The target is UPF0235 protein H2LOC_003170, from Methylocystaceae.

Target sequence: MAEPQAAWIAESDGVALWLRLTPKGGRDALEGVEQLSDGRSVVKARVRAAPEDGRANAALVELVAKALDTSKSAVSVVGGHTSRVKKLFIAGDAARIVKALAARLTPENH

Starting minibinder: QRLSETARINIGNMANQLRYEMRQFAKRGPGLAAFAAELRRVVAIIRREARVDLKDERSLRAFERVIEGVSREVLARYEAELRRAAQ

A model of the two together, with the target as the first chain:
């Protein structure tokens, strides 16, 4: 049985990450993993910035860089530039990045 | 004078997008001509995005310098990889 598509996947030089971004969302936040109707998993994200003039994408890069304690230059939007569902690439140690993503975005309740 | 932080982030993002996309394409083992053609196609897409995101002439000039430099870097790196593989 094939595993459902995860919201992030380790690659040799970093991590690919899929998000759904809500611009003008009242706050800058990564809000956890959700499953889309087609079965894909994405990280739900919101930024205060408007979508125009690249502002929402720039704010998203800053948000993810801060969340992962990495530089903005390590975070890139590499797909879905004008789409609400975006693909990001985070350059760096993939294991560290996956651990940081899981810690922040995978609920751990008892 | 100076680029806004938003423009700097977007230009850097577009440069890294170009590097990432061409690195993925290289995995298919294209010849140099096919690689150069794909590079031109990806750059054209990124230029269209840049015209939407960068509204002032200073930012667009900075973008063009960056994307031209990255294009040369990416092509030269791949050419070197092909030369090594032929040995």
């Amino acid at each position: 049985m094939a595993e459902p598509q995860a919201a992030w996947i380790a690659e040799s030089d970093g991590v690919a990450l899929w998000l759904r971004l809500t611009p003008k969302g009242g706050r800058d936040a990564l809000e956890g993993v959700e499953q889309l109707s087609d079965g894909r998993s994405v990280v739900k994200a919101r930024v205060r910035a408007a979508p125009e003039d690249g502002r929402a994408n720039a704010a998203l890069v800053e948000l993810v860089a801060k969340a992962l304690d990495t530089s903005k230059s390590a975070v890139s939007v590499v797909g879905g530039h004008t789409s609400r569902v975006k693909k990001l690439f985070i350059a760096g140690d993939a294991a560290r990045i996956v651990k940081a993503l899981a810690a922040r975005l995978t609920p751990e309740n008892h | 004078q100076r680029l806004s932080e938003t423009a700097r982030i977007n230009i850097g993002n577009m440069a890294n997008q170009l590097r990432y996309e061409m690195r993925q394409f290289a995995k298919r083992g294209p010849g140099l001509a096919a690689f150069a053609a794909e590079l031109r196609r990806v750059v054209a897409i990124i230029r269209r995005e840049a015209r939407v995101d960068l509204k002032d002439e200073r930012s667009l000039r900075a973008f063009e310098r960056v994307i031209e430099g990255v294009s040369r870097e990416v092509l030269a790196r791949y050419e070197a990889e092909l030369r090594r593989a032929a040995q």

Every structure and outcome here reflects a model's prediction of the interface, not a laboratory measurement.

The first candidate makes the edit E49L in the binder's second helix, where glutamate rests against target H81. Predicted affinity rises. Leucine keeps that contact, and its nonpolar side chain probably suits the face of the histidine ring better than a carboxylate does. This candidate becomes the parent, the design that receives further edits.

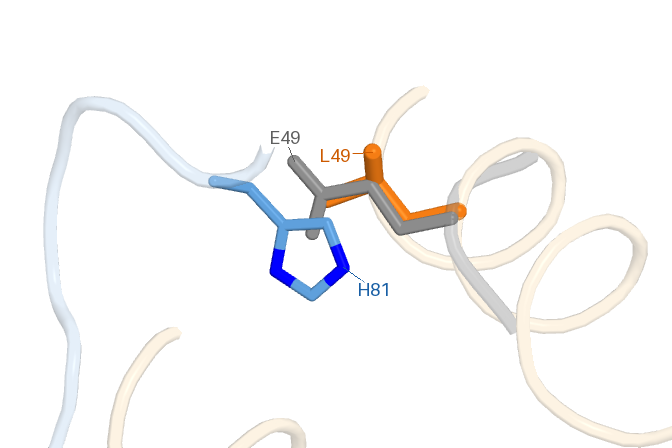
E49L beside target H81, with the old side chain gray, the new one orange and the target blue. Only one of the repeated predictions is pictured each time, with dashes for its possible hydrogen bonds; only those that persist from model to model count as bonds in the text.

Next comes N10A+N16M+Y20T+E21D, all in the first helix. Binder N10 hydrogen-bonds to the target's G54 backbone, and N16 to its S73 backbone and S76. Binder Y20 hydrogen-bonds to target E11 and K87 while lying against V78, K87 and F89, and binder E21 grazes V78. Predicted affinity falls sharply, and the binder cannot be placed reliably. Removing so much hydrogen bonding along with an aromatic ring is a likely cause.

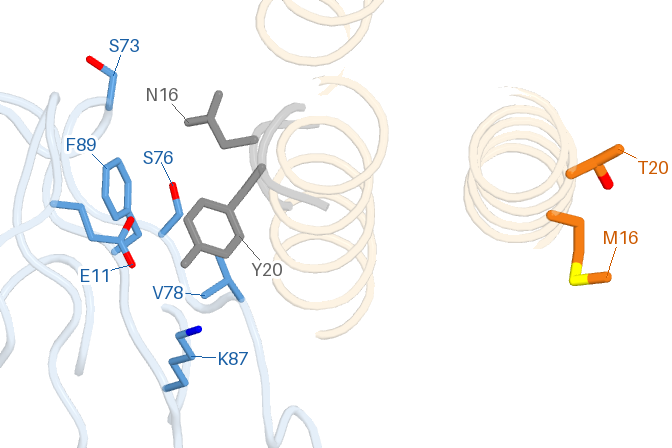
Y20T and N16M overlaid on the parent's pose, near target E11, S73, S76, V78, K87 and F89.

N10D+N16Q+L49I+V52I changes the same asparagines, plus binder L49 on target H81 and binder V52, which skims target D53. The set is predicted to diminish binding greatly, leaving no dependable pose. The edits look conservative, but a new charge, length or branch point may spoil a close fit.

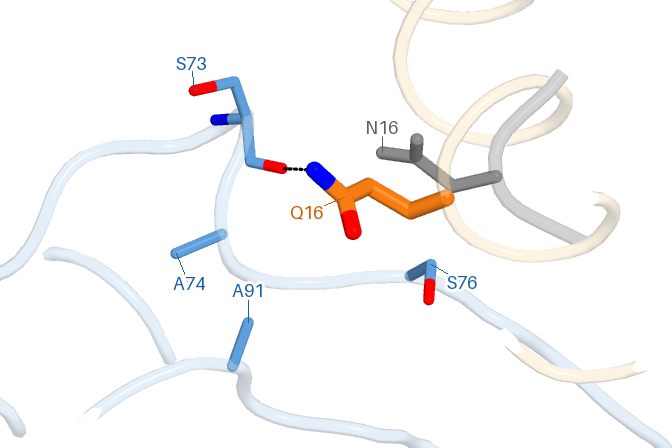
N16Q with target S73, A74, S76 and A91.

In Q1G+N10L+Q17H, binder Q1 has no lasting target contact, N10 bonds to target G54, and Q17 leans on target V78. The candidate strongly underperforms in silico. L10 meets target G54 and A58, while H17 bonds to the target's V78 backbone and touches its H81. Elsewhere, binder T6 loses target R55, L49 loses target H81, and binder D53 loses its bond to target G54. These losses may outweigh the local gains.

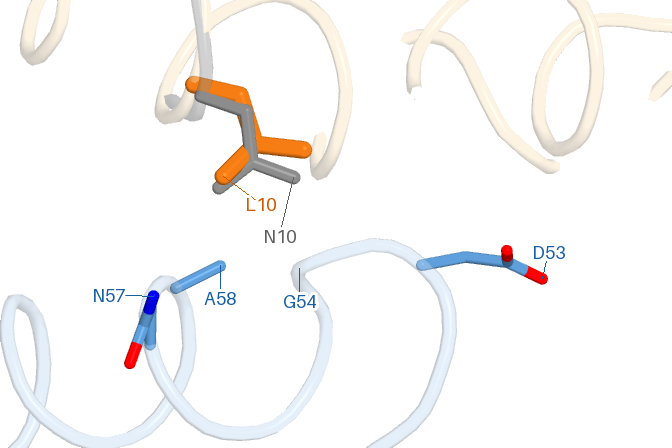
N10L among target D53, G54, N57 and A58.

E5D+N10D+E21I alters binder E5, which forms a salt bridge with target K72 near the like-charged E62, along with N10 at target G54 and E21 at the edge of target V78. Predicted affinity decreases steeply, and the pose is uncertain. A shorter acid might miss the lysine, and aspartate cannot donate a hydrogen bond as asparagine can, though neither effect is isolated.

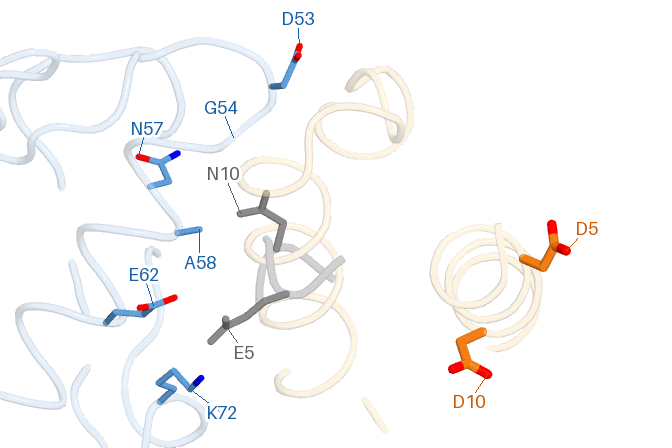
N10D and E5D on the parent's pose, with target G54, A58, E62 and K72.

I9R+N10V+N13A+L49V replaces binder I9, nestled among target A58, V61, E62 and K72, and binder N13, which lies along target S76 and V77 and bonds to the V77 backbone. It also changes the partners of target G54 and H81. The combination is predicted to be very harmful, and no trustworthy pose emerges. Plausibly, arginine fits the isoleucine's niche poorly, and alanine gives up a useful hydrogen bond.

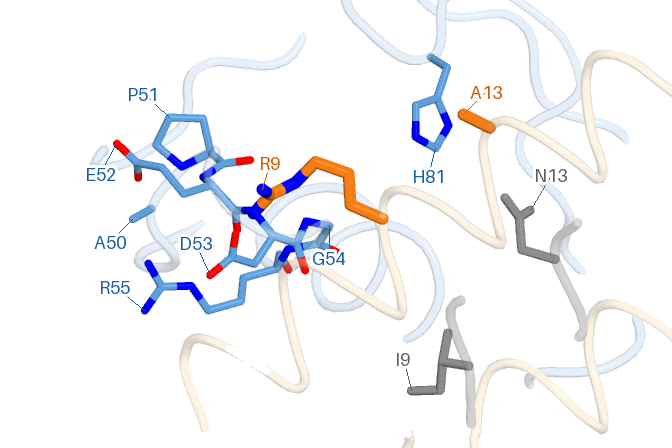
I9R and N13A superimposed on the parent's pose, with target D53, G54, R55 and H81.

The single edit V66E changes a valine in the binder's third helix that makes no regular contact with the target. Predicted affinity falls a long way, and the binder's placement becomes unclear. Interface contacts do not explain this result.

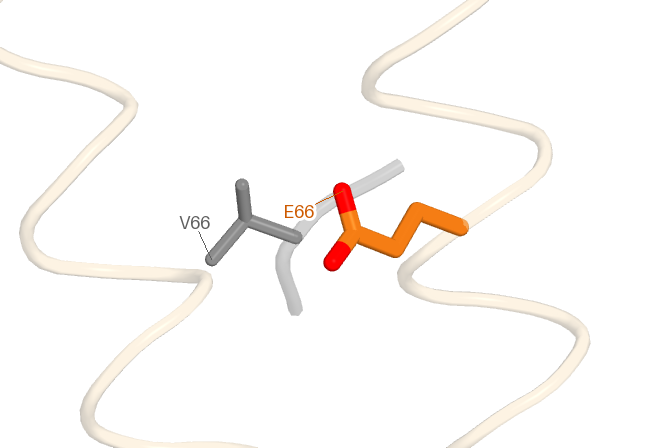
V66E on the parent's pose, with no target residue near enough to draw.

N10Y+N13W+R23P+D53F replaces the asparagines bonded to target G54 and V77, and binder R23, which pairs with target D13. Binder D53 touches the target's own D53 and hydrogen-bonds to its G54 backbone and H81. The edits are predicted to diminish binding severely, with no credible pose. Bulky rings may crowd these polar sites, and proline, lacking a backbone NH, tends to break helices.

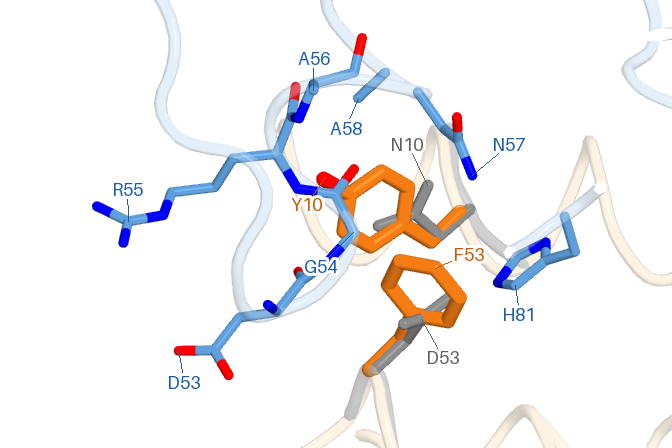
D53F and N10Y overlaid on the parent's pose, near target D53, G54, A58 and H81.

N13P+E21H+L49P+D53V spans two binder helices: N13 and E21 meet target V77 and V78, while binder L49 and D53 both reach target H81. This candidate underperforms badly in silico and yields no settled pose. The prolines could distort both helices, and valine cannot reproduce the aspartate's hydrogen bonds.

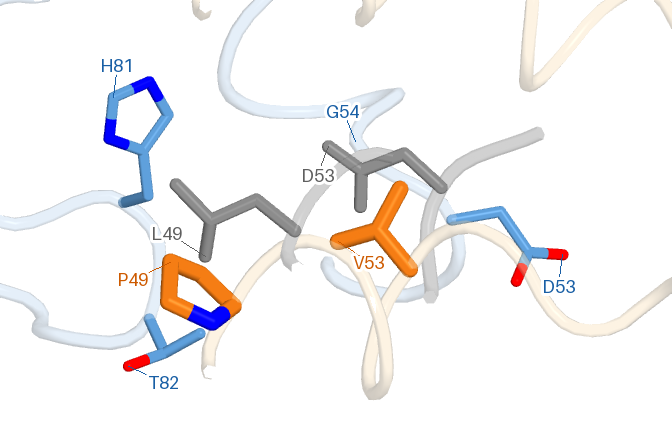
D53V and L49P with target D53, G54, H81 and T82.

In G12Q+Q17H+V52R+V66E, binder G12 and V66 have no consistent target partner, Q17 rests on target V78, and V52 brushes target D53. The set is predicted to boost binding and becomes the parent. Q12 now reaches target S73, H17 bonds to the target's V78 backbone and lies against its V78 and H81, and R52 skims target D53, H81 and T82. Binder D53 loses its bond to target H81. The added contacts probably compensate, although no single edit can take the credit. E66 remains off the interface, so an edit predicted to be very harmful alone can be tolerated in another context.

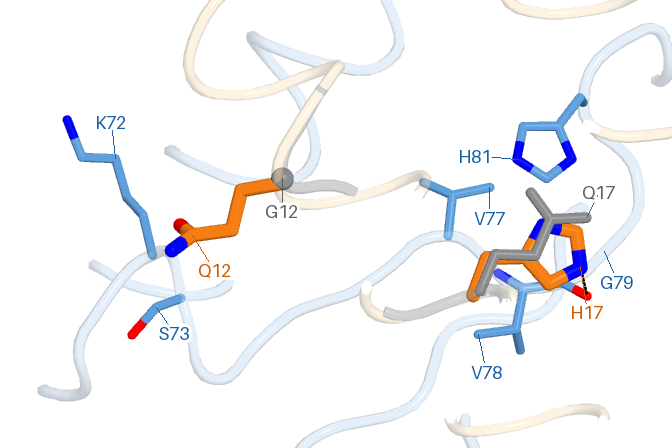
Q17H and G12Q beside target S73, V78 and H81.

N16K+Y20F+K55Q edits binder N16, bonded to the target's S73 backbone, Y20, bonded to target E11 and K87, and the binder loop residue K55, salt-bridged to target D53. Predicted affinity decreases greatly, and the pose is unresolved. Phenylalanine keeps the ring but lacks the bonding hydroxyl. That loss may matter, as may the longer side chain at 16 or the missing charge at 55.

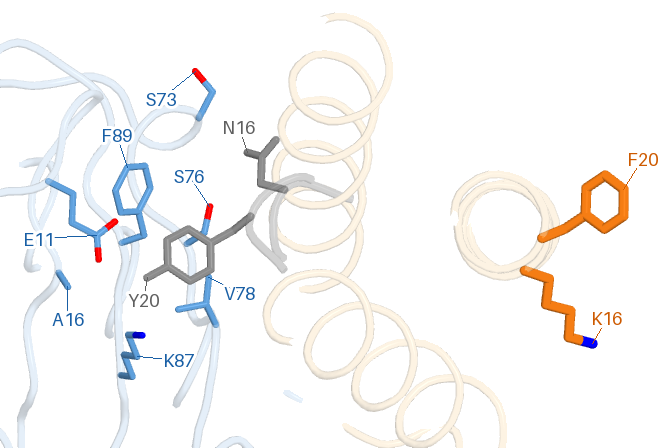
Y20F and N16K on the parent's pose, with target E11, S73, S76, K87 and F89.

E21N+R23Y+D53E changes binder E21 at the fringe of target V78, R23 opposite target D13, and binder D53, bonded to the target's G54 backbone. It is predicted to be highly harmful, with no reliable placement. Tyrosine cannot keep the salt bridge, and glutamate's extra carbon may push its carboxylate out of bonding position.

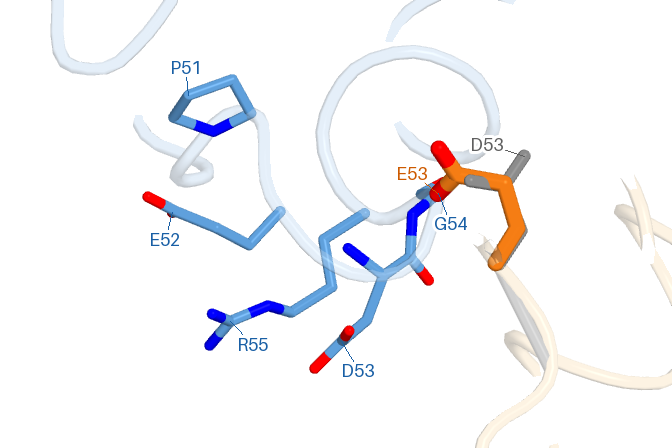
Binder D53E superimposed on the parent's pose, beside target P51 through R55.

Q12N+L49Q+R52N edits the binder residues lying on target S73, lying on H81, and grazing D53, H81 and T82, respectively. Predicted affinity is about unchanged, and the parent stays. N12 and Q49 keep those partners, N52 only brushes target D53, and binder K55 loses its salt bridge. These positions seem fairly tolerant, and that bridge appears dispensable here.

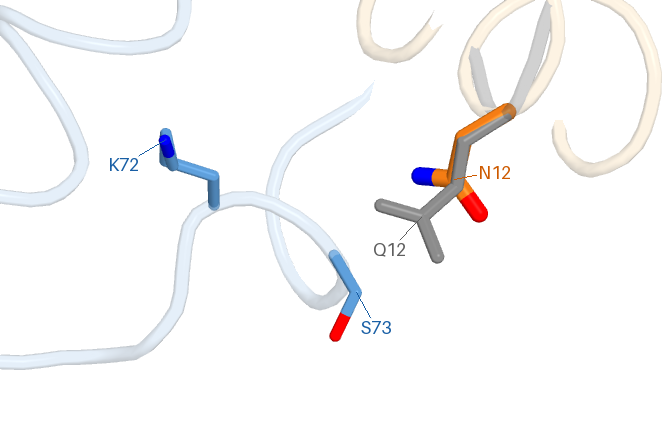
Q12N next to target K72 and S73.

N13A+E21I+R23Y replaces binder N13, bonded to the target's V77 backbone, E21, just within reach of target V78, and R23, paired with target D13. Predicted affinity falls steeply, and the model finds no convincing pose. Losing the hydrogen bond, the salt bridge or both is the likely reason.

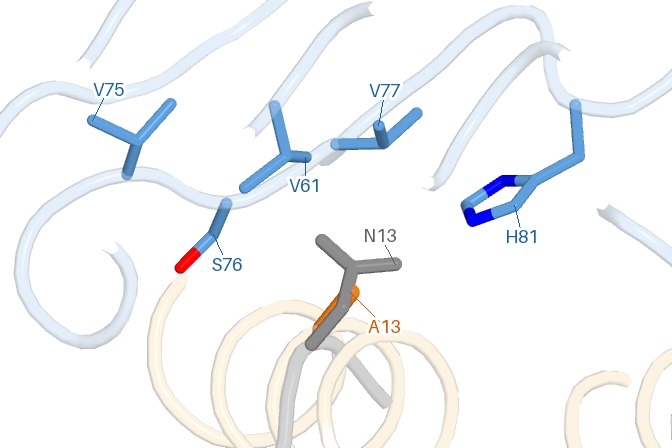
N13A with target V61, S76 and V77.

H17Q restores the binder's original glutamine in place of a histidine that bonds to the target's V78 backbone and touches its V78 and H81. The edit is predicted to be harmless but brings no clear gain, so the parent keeps H17. Glutamine contacts both target residues and hydrogen-bonds to H81 instead, suggesting that one polar interaction can stand in for the other.

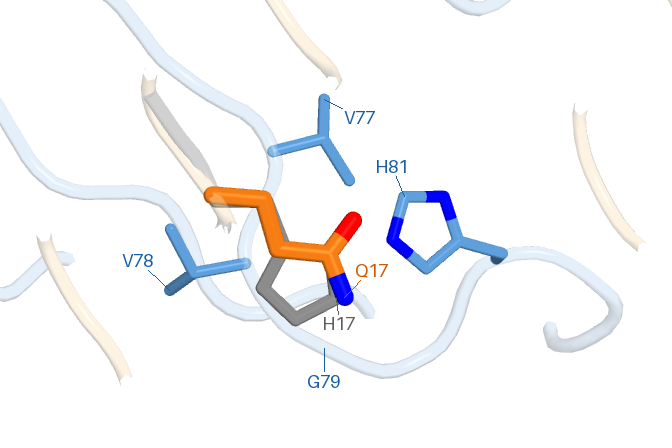
H17Q near target V77, V78, G79 and H81.

N10L+M14Y+I46V changes binder N10, bonded to the target's G54 backbone, and two residues in the first and second helices that lack steady target contacts. Predicted affinity increases, making this the parent. L10 gives up the hydrogen bond and settles against target G54 and A58, small residues that plausibly leave room for a nonpolar side chain. Y14 and V46 stay off the interface but may adjust the binder's own packing. Because N10L also appears in Q1G+N10L+Q17H, which strongly underperforms in silico, its value may depend on the accompanying residues.

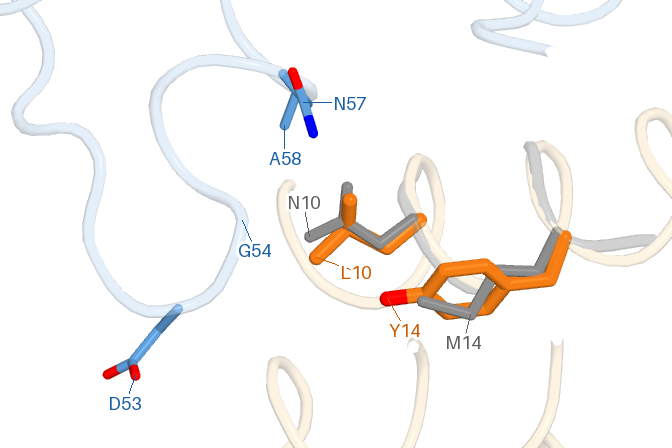
N10L and M14Y with target D53, G54, N57 and A58.

H17F swaps one ring for another where the binder's histidine bonds to the target's V78 backbone. It is predicted to diminish binding sharply. Phenylalanine still rests on target V78 and H81 but makes no hydrogen bond, and binder K55 loses contact with target D53. Since glutamine is tolerated here, the position seems to need polarity more than an aromatic ring.

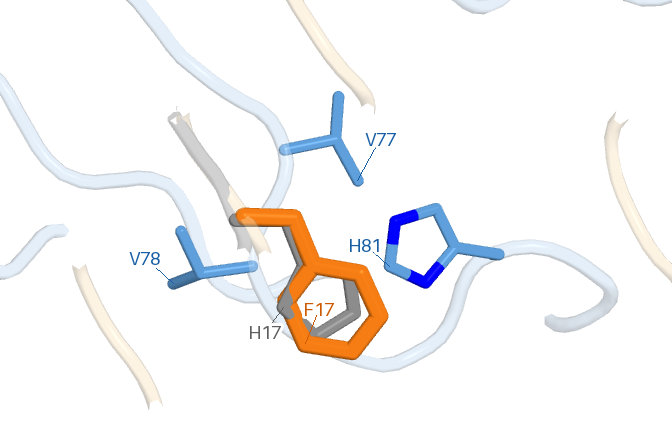
H17F beside target V77, V78 and H81.

Q12D+N13V+Q24H edits binder Q12 on target S73, N13 along target S76 and V77, and Q24, which lightly touches target E11. Predicted affinity decreases, and the parent is retained. H24 gains a hydrogen bond to target E11, but D12 only grazes target S73, and V13 touches target V77 without the backbone bond or the S76 contact. The new bond apparently cannot repay those losses.

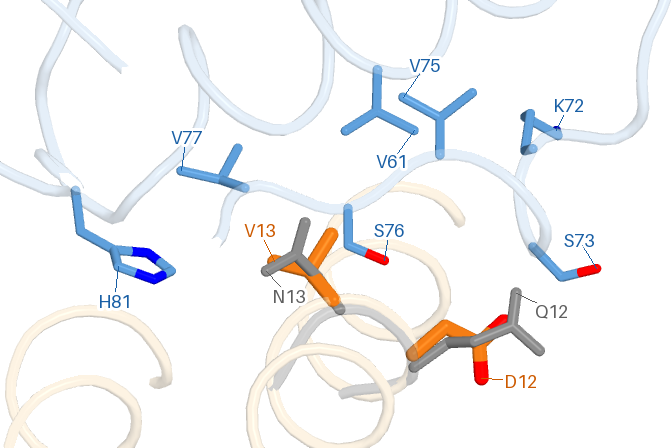
N13V and Q12D with target S73, S76 and V77.

The best design overall therefore carries N10L+G12Q+M14Y+Q17H+I46V+E49L+V52R+V66E. It far outperforms the starting design in silico, and its interface is predicted with confidence.

Final sequence: QRLSETARILIQNYANHLRYEMRQFAKRGPGLAAFAAELRRVVAIVRRLARRDLKDERSLRAFEREIEGVSREVLARYEAELRRAAQ

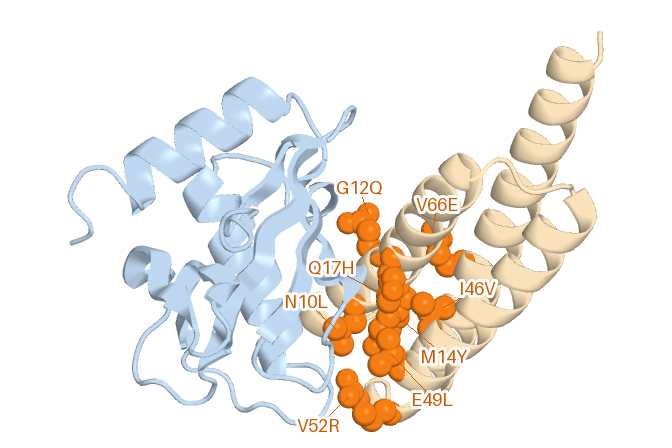
The whole final complex, with the target pale blue, the binder pale orange and side chains that differ from the start as orange spheres.

The predictions favor a binder whose first helix carries most of the interface. Nonpolar side chains at binder positions 9 and 10 cover the target around G54, A58 and V61. Polar binder residues N13, N16 and H17 hydrogen-bond to the target backbone at V77, S73 and V78, with glutamine an acceptable alternative at 17. Binder Y20 offers a ring to target V78 and F89 and a hydroxyl to target E11 and K87. At either end, binder E5 and R23 complement the charges of target K72 and D13. From the second helix, leucine or glutamine at 49 meets target H81, and a short acid at binder position 53 bonds to the target's G54 backbone.

The predictions disfavor phenylalanine at binder position 17, and V66E when made alone. They also disfavor combinations that put proline in the helices or replace binder N13, N16, Y20, R23 or D53, although those edits come only in groups and their individual costs remain uncertain.